Designing a minibinder against L-ectoine synthase

The surface this binder covers on L-ectoine synthase is a patch of beta strands and neighbouring loops, where leucine and isoleucine side chains lie among threonines and several glutamates. The binder is a 65-residue protein with three helices. All structures and binding outcomes here come from a structure prediction model, and none has been measured.

Target sequence: MEIRSIKDITETEREVKGVGFTSFRVLLERDAMGFGLHKTVIPKGGPYRWHYENHLEACYCIKGSGIITELETGREHLIEVDTTYILNDHDDHTFEALEDVVLISVFNPPVIGKEVHNENGSYEI

Starting binder: QQPLEGLTGAELYRRMTPRQQRKRMIPNLRRFYAQAHRNGEYSDDAYQKALAKLDAEEQELQQEQ

Co-folded model of the target and the binder:
Amino acid sequence: MEIRSIKDITETEREVKGVGFTSFRVLLERDAMGFGLHKTVIPKGGPYRWHYENHLEACYCIKGSGIITELETGREHLIEVDTTYILNDHDDHTFEALEDVVLISVFNPPVIGKEVHNENGSYEI
Amino acid sequence: QQPLEGLTGAELYRRMTPRQQRKRMIPNLRRFYAQAHRNGEYSDDAYQKALAKLDAEEQELQQEQ
Repeated sequence: MEIRSIKDITETEREVKGVGFTSFRVLLERDAMGFGLHKTVIPKGGPYRWHYENHLEACYCIKGSGIITELETGREHLIEVDTTYILNDHDDHTFEALEDVVLISVFNPPVIGKEVHNENGSYEI
Repeated sequence: QQPLEGLTGAELYRRMTPRQQRKRMIPNLRRFYAQAHRNGEYSDDAYQKALAKLDAEEQELQQEQ
């Protein structure tokens, strides 16, 4: 049994800043749980595009609200507290934080801990 | 007439009609595609196809105003 708080991982390699977000990587591939678990903090802003390569992702909103847009269809979805968005197919999208947002993000497979900024193609629009 | 002061971003968005929501997002998507194209993420054909979809959608939204 292990206990790991955000305070344990702040200013470590498990805290990663991307374009428009900070990721606190509570579970990585090396933790051997079979999935990644992150707290993702998104200050008000965007829209941003976060390019996903080899992961399925589910993000549960615990604070704030945002708009996720499916780029292929142009469909918009309001994401607010207790809403989950599920990226289960090469889901090209943007996310706009209408206020400061906090997500609990689950990854399958888990993130290895490499730099993902350039590989994700993240940028502010 | 609805007051907009003091509303959260979610409340403002929900008070918009679906048409207003789409109209709000089109300029953002245009900027996104333009920058993605400049960065080499979209081919010329993919970029023009994306813009054509936005143009058609914008024209549809204007017909019902």

Each step makes one or two substitutions in the parent sequence, meaning the best binder so far, and is compared with it. A variant is carried forward only when it becomes the new parent.

Step 1. What happens when Asn28, in helix 2, changes to Thr? Result: predicted affinity is about the same. Both small polar side chains rest against target Pro47, so the contact is preserved. The parent keeps Asn28.

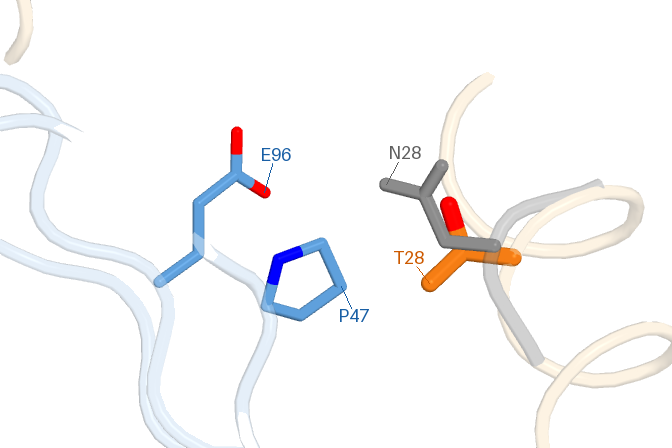
Asn28 to Thr beside target Pro47 and Glu96, with the old side chain gray, the new one orange and target residues blue. Dashes in these pictures mark polar contacts in a single prediction; the text follows the consensus of the predictions, so the two can differ.

Step 2. How does Gly9 to Pro, in helix 1, affect the design? Result: it is predicted to bind better. Glycine only grazes target Ser65, Leu98 and Glu99, whereas the proline ring packs against the latter two. That added surface, perhaps with a stiffer backbone, seems to outweigh lost packing by binder Arg14, Phe32 and Gln35. Pro9 joins the parent sequence.

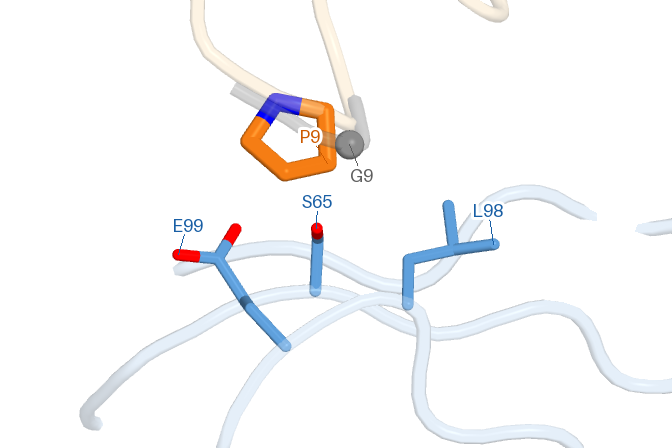
Gly9 to Pro near target Ser65, Leu98 and Glu99.

Step 3. What about Tyr13 to Leu in helix 1, with Arg22 to Glu in helix 2? Result: the pair ranks far lower. Tyr13 lies on target Ile67 and Leu78 and hydrogen-bonds to Glu76, which Arg22 also brushes. The variant has no reliably placed complex. Leucine cannot make that hydrogen bond, and glutamate could repel target Glu76, but their effects cannot be separated.

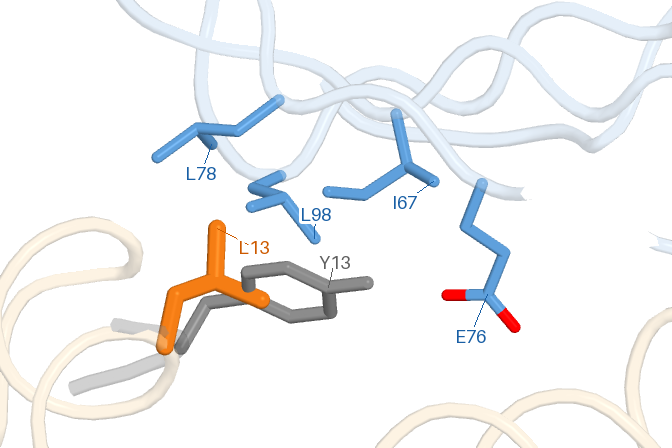
Tyr13 to Leu, overlaid on the parent's pose, with target Ile67, Glu76, Leu78 and Leu98.

Step 4. How do Arg24 to Lys and Leu29 to Ser, both in helix 2, fare? Result: predicted affinity decreases. Arg24 forms salt bridges with target Glu76 and Glu96, while lysine, despite its matching charge, holds no steady contact. Position 29 stays marginal, near target Thr69 and Leu71. The lost bridges are a plausible cause, though the serine may contribute.

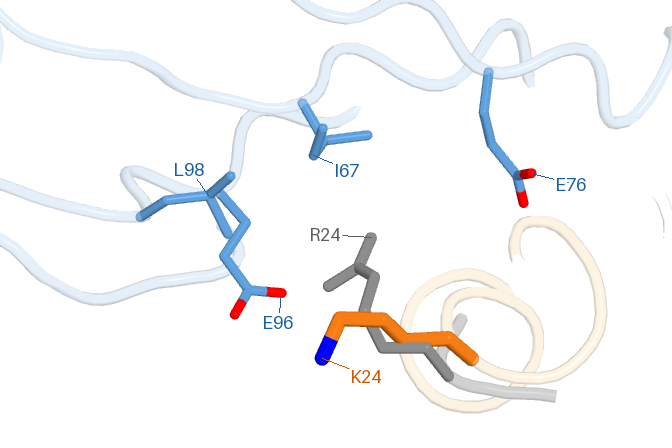
Arg24 to Lys with target Ile67, Glu76, Glu96 and Leu98.

Step 5. What does Glu57 to Trp do in helix 3? Result: the variant is far superior by the score. Glutamate has no lasting contact, but tryptophan lies across the target loop and strand at Glu72, Thr73 and Gly74. Its broad ring probably suits the backbone exposed around a glycine, and an acid is removed from an acidic neighbourhood. Binder Leu29 takes over from Phe32 in packing against target Leu71, and binder Glu41 loses its salt bridge to target Arg49. Trp57 is carried forward.

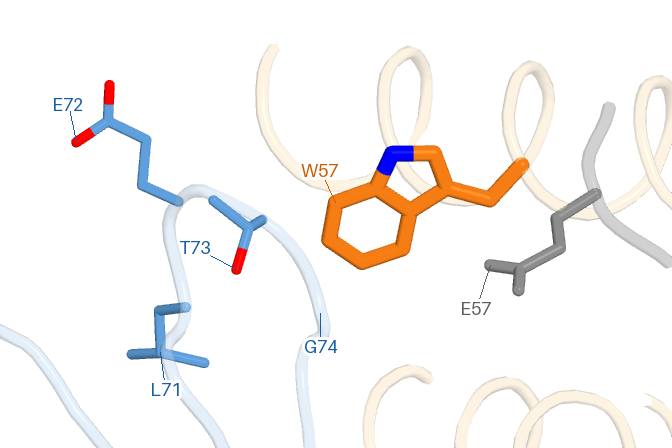
Glu57 to Trp beside target Leu71, Glu72, Thr73 and Gly74.

Step 6. And Ala56 to Gly, next door in helix 3? Result: the ranking is essentially unchanged. Neither residue engages the target, so the missing methyl group costs no contact. Ala56 stays.

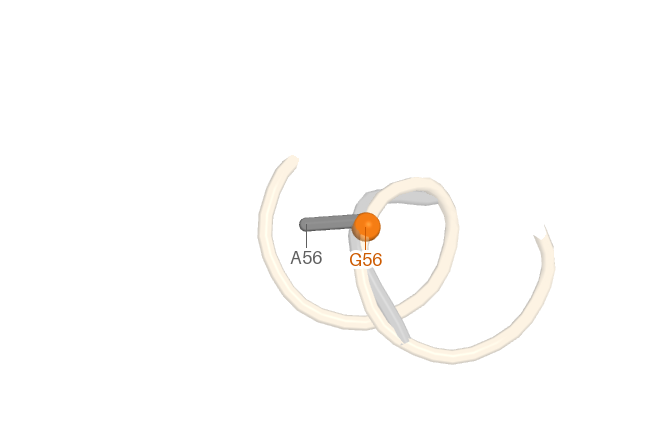
Ala56 to Gly, with no target residue close enough to draw.

Step 7. What follows from Gln21 to Glu in helix 2? Result: predicted affinity is much lower. Both residues only skim target Glu76, but the new one brings a negative charge toward it. Repulsion is a reasonable inference, and binder Arg22 also loses its hydrogen bond to the backbone of target Gly74.

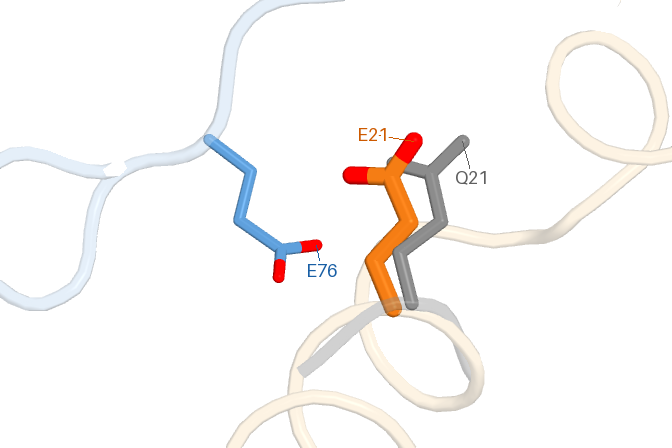
Gln21 to Glu near target Glu76.

Step 8. How does Arg22 to Phe compare? Result: it is predicted to bind far worse. In this parent, Arg22 hydrogen-bonds to the backbone of target Thr73 and Gly74. Phenylalanine packs against Gly74 but has no donor to offer. Further along the helix, Phe32 shifts off target Pro47 and Thr94, and Asn28 loses a hydrogen bond it now makes to target Glu96.

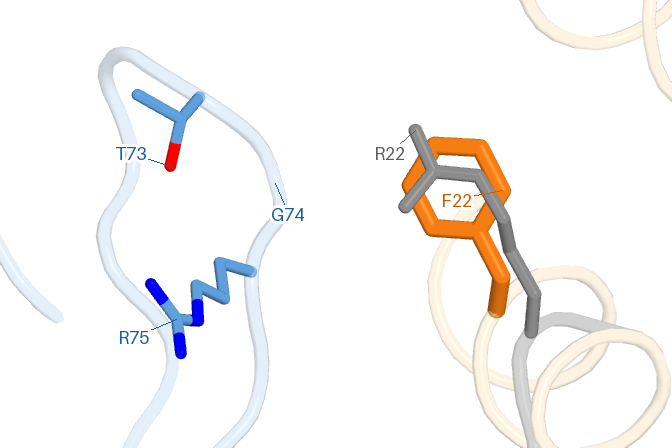
Arg22 to Phe beside target Thr73, Gly74 and Arg75.

Step 9. What comes of Met25 to Asn with Gln35 to Arg, both in helix 2? Result: predicted affinity increases. Met25 simply packs against target Gly74 and Glu76, while Asn25 keeps the Glu76 packing and hydrogen-bonds to both Thr69 and Glu76. Arg35 lightly touches target Pro47 and Tyr48, where glutamine had no steady contact. Binder Arg22 gives up its bond to target Gly74, and Arg24 its bridge to target Glu76. An amide looks well matched to this polar spot, but the gain belongs to the pair, and both enter the parent sequence.

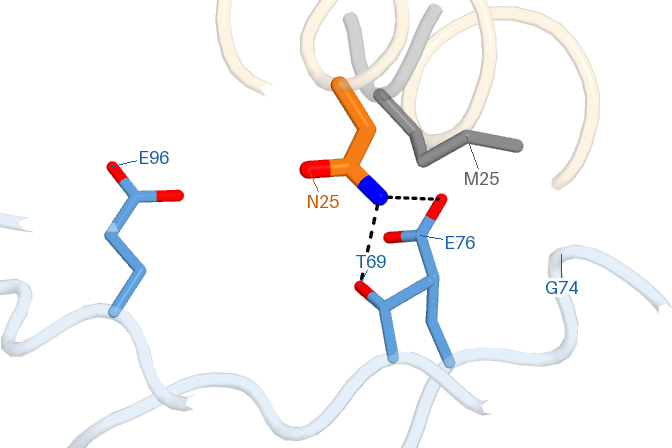
Met25 to Asn with target Thr69, Gly74, Glu76 and Glu96.

Step 10. What does Asn28 to Thr do in this parent? Result: it ranks much lower. The model cannot place the variant with confidence. Besides touching target Pro47, Asn28 now hydrogen-bonds to Glu96, which it did not do in step 1. Threonine may be too short to take over that role, so a substitution's effect can depend on its background.

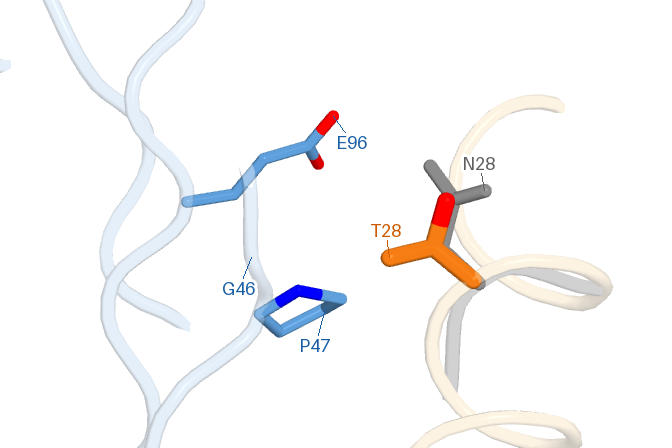
Asn28 to Thr, overlaid on the parent's pose, with target Gly46, Pro47 and Glu96.

Step 11. What if Gln21 changes to Lys and Asn25 returns to Met? Result: the variant is far inferior by the score. Lys21 only grazes target Glu76, forming no salt bridge. Met25 packs against target Thr69 and Glu76 without asparagine's hydrogen bonds, and binder Arg22 lets go of target Thr73. Losing these bonds may explain the drop, although the lysine could share responsibility.

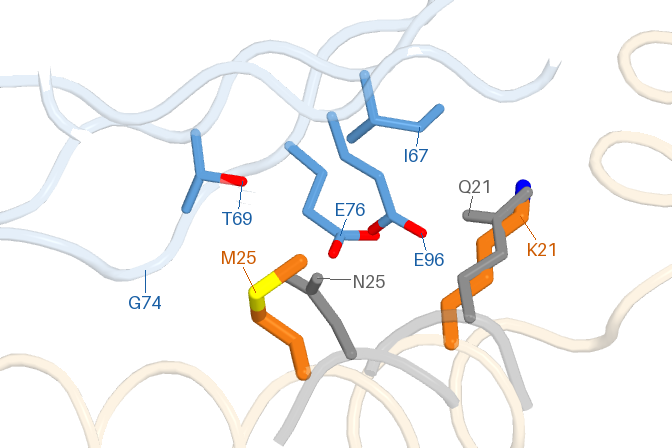
Asn25 to Met and Gln21 to Lys, with target Ile67, Thr69, Gly74, Glu76 and Glu96.

Step 12. How about Gly6 to Asp, in the loop before helix 1? Result: predicted affinity holds about level. Neither residue makes steady contact, so the new charge is probably too distant to matter. The parent retains Gly6.

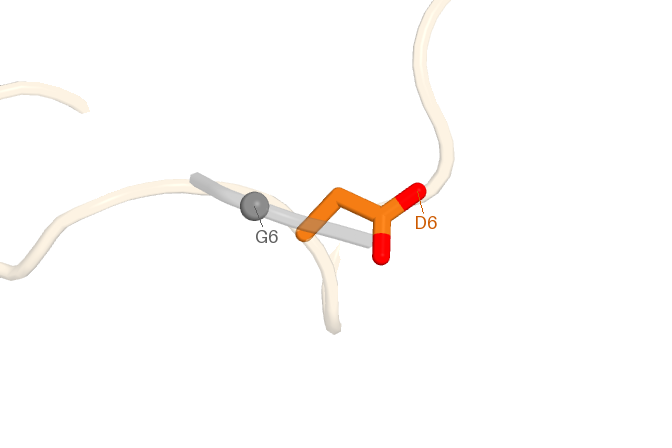
Gly6 to Asp, with no target residue within drawing range.

Step 13. What is the effect of Asn28 to Asp together with Tyr42 to Leu, in the loop after helix 2? Result: predicted affinity decreases sharply. Asp28 still meets target Pro47, but puts a negative charge beside Glu96 in place of a hydrogen bond. Leu42 loses tyrosine's faint contacts with target Arg49, Leu71 and Asp92. Repulsion is the likelier explanation, though it is not tested alone.

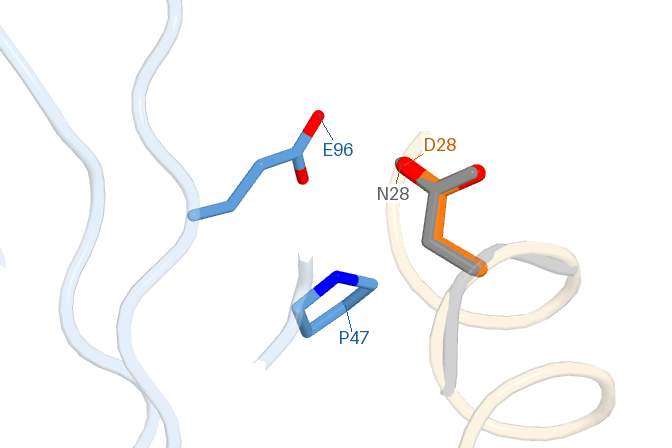
Asn28 to Asp near target Pro47 and Glu96.

Step 14. How does Phe32 to Val, in helix 2, turn out? Result: it is predicted to bind worse. Valine meets the same target residues, Pro47, Arg49 and Thr94, and binder Tyr33 and Asn39 even gain hydrogen bonds. The contacts alone do not explain the decline; the smaller side chain may fill the site less well.

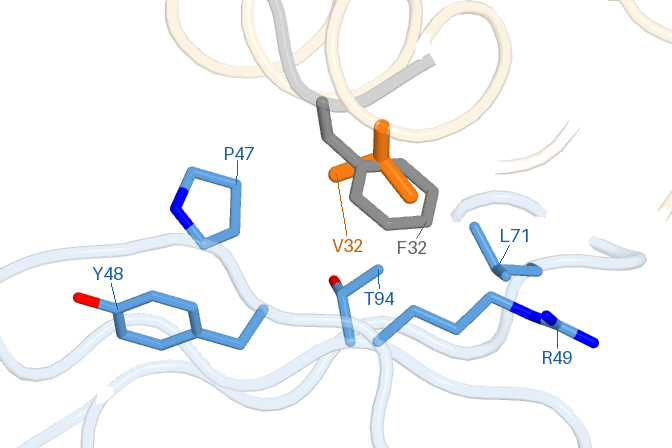
Phe32 to Val with target Pro47, Tyr48, Arg49, Leu71 and Thr94.

Step 15. What about Asn28 to Met? Result: the design ranks lower. Methionine packs against target Pro47 and Glu96 but cannot donate a hydrogen bond, and binder Phe32 slips off Pro47. Nonpolar contact appears to be a poor replacement for the amide.

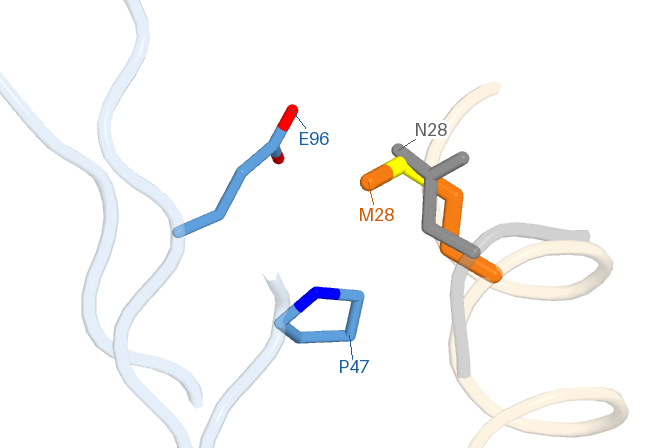
Asn28 to Met beside target Pro47 and Glu96.

Step 16. What happens with Arg22 to Ala? Result: predicted affinity is lower. The hydrogen bond to the backbone of target Thr73 disappears, leaving only a slight touch on Glu76. Together with step 8, this suggests the position needs a long hydrogen-bond donor.

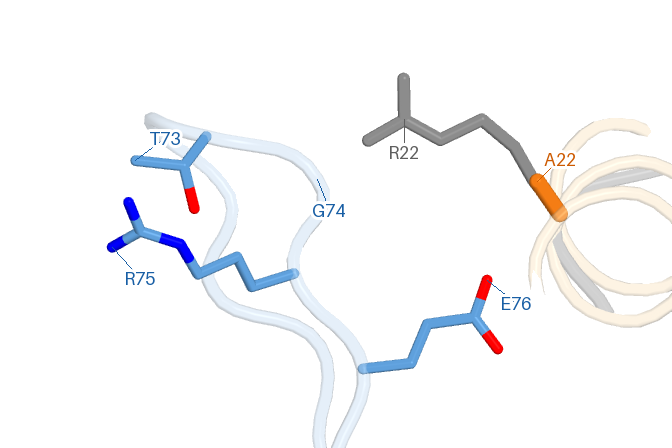
Arg22 to Ala with target Thr73, Gly74, Arg75 and Glu76.

Step 17. How does the binder respond to Phe32 to Asp? Result: it is far inferior by the score. Aspartate hardly reaches target Pro47 and Thr94 and forms no salt bridge with Arg49, while binder Asn28 loses its bond to target Glu96. A short, charged group seems unable to replace the ring's packing.

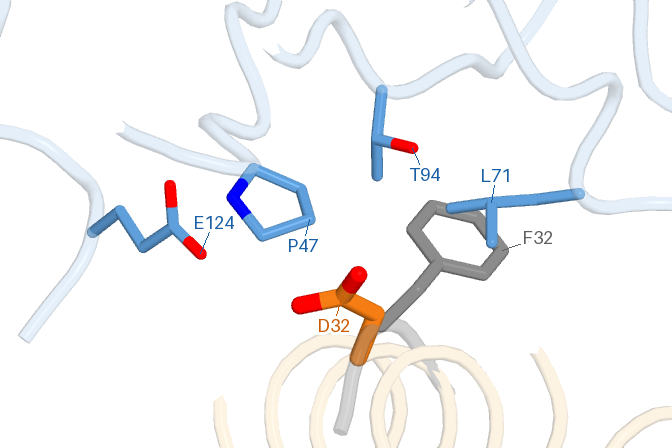
Phe32 to Asp, with the parent overlaid on the new pose, near target Pro47, Leu71, Thr94 and Glu124.

Step 18. And Phe32 to Leu? Result: predicted affinity is far lower. Leucine keeps target Arg49 but trades Pro47 and Thr94 for Leu71 and Ile125. Binder Arg35 gains contacts with the target's tail, yet Asn28 again loses target Glu96. Since the smaller valine costs less, keeping the contacts with target Pro47 and Thr94 may matter more than hydrophobic bulk alone.

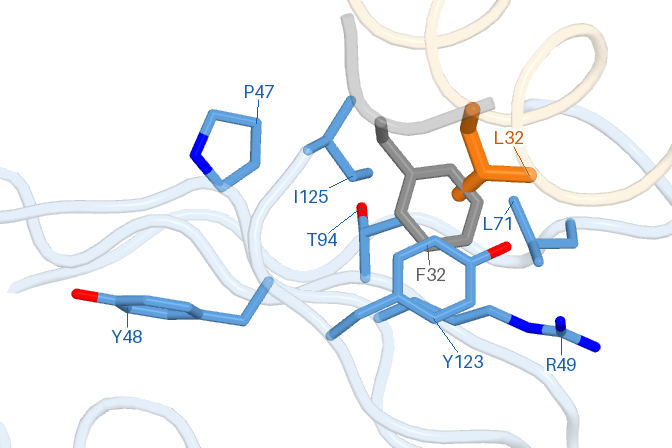
Phe32 to Leu with target Pro47, Arg49, Leu71, Thr94, Tyr123 and Ile125.

Step 19. What does Asn25 to Tyr do? Result: the variant ranks far lower. Tyrosine packs against target Gly74 and Glu76 but makes neither of asparagine's hydrogen bonds. As in step 11, binder Arg24 regains target Glu76 while Arg22 loses target Thr73. This single substitution supports the idea that a compact amide fits here better than a large side chain.

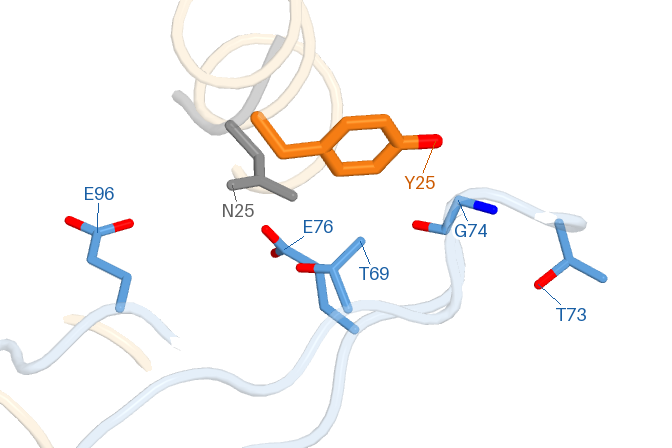
Asn25 to Tyr with target Thr69, Thr73, Gly74, Glu76 and Glu96.

The best design is the parent from step 9, carrying Gly9 to Pro, Met25 to Asn, Gln35 to Arg and Glu57 to Trp. It ranks far higher than the start, and its interface is predicted with confidence.

Final binder: QQPLEGLTPAELYRRMTPRQQRKRNIPNLRRFYARAHRNGEYSDDAYQKALAKLDAWEQELQQEQ

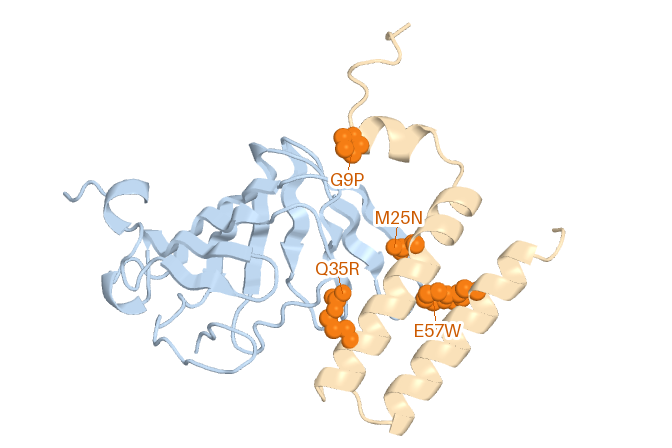
The final complex, with the target pale blue, the binder pale orange and side chains that differ from the start as orange spheres.

The predictions favor a binder with a polar centre and rings packed around it. In the centre, they favor Asn25 bonding to target Thr69 and Glu76, Asn28 bonding to target Glu96, and Arg22 reaching the backbone of target Thr73. Around it, they favor Pro9 against target Leu98 and Glu99, Phe32 on target Pro47, Arg49 and Thr94, and Trp57 over target Thr73 and Gly74.

Binder Tyr13, on target Ile67, Leu78 and Glu76, and Arg24, bridging to target Glu96, look worth keeping, though each is changed only in a pair. Binder Arg14 and Lys53 form untested salt bridges to target Glu80 and Glu72. The predictions disfavor acids near target Glu76 and probably Glu96, trading the central hydrogen bonds for packing, and replacing Phe32 with valine, leucine or aspartate.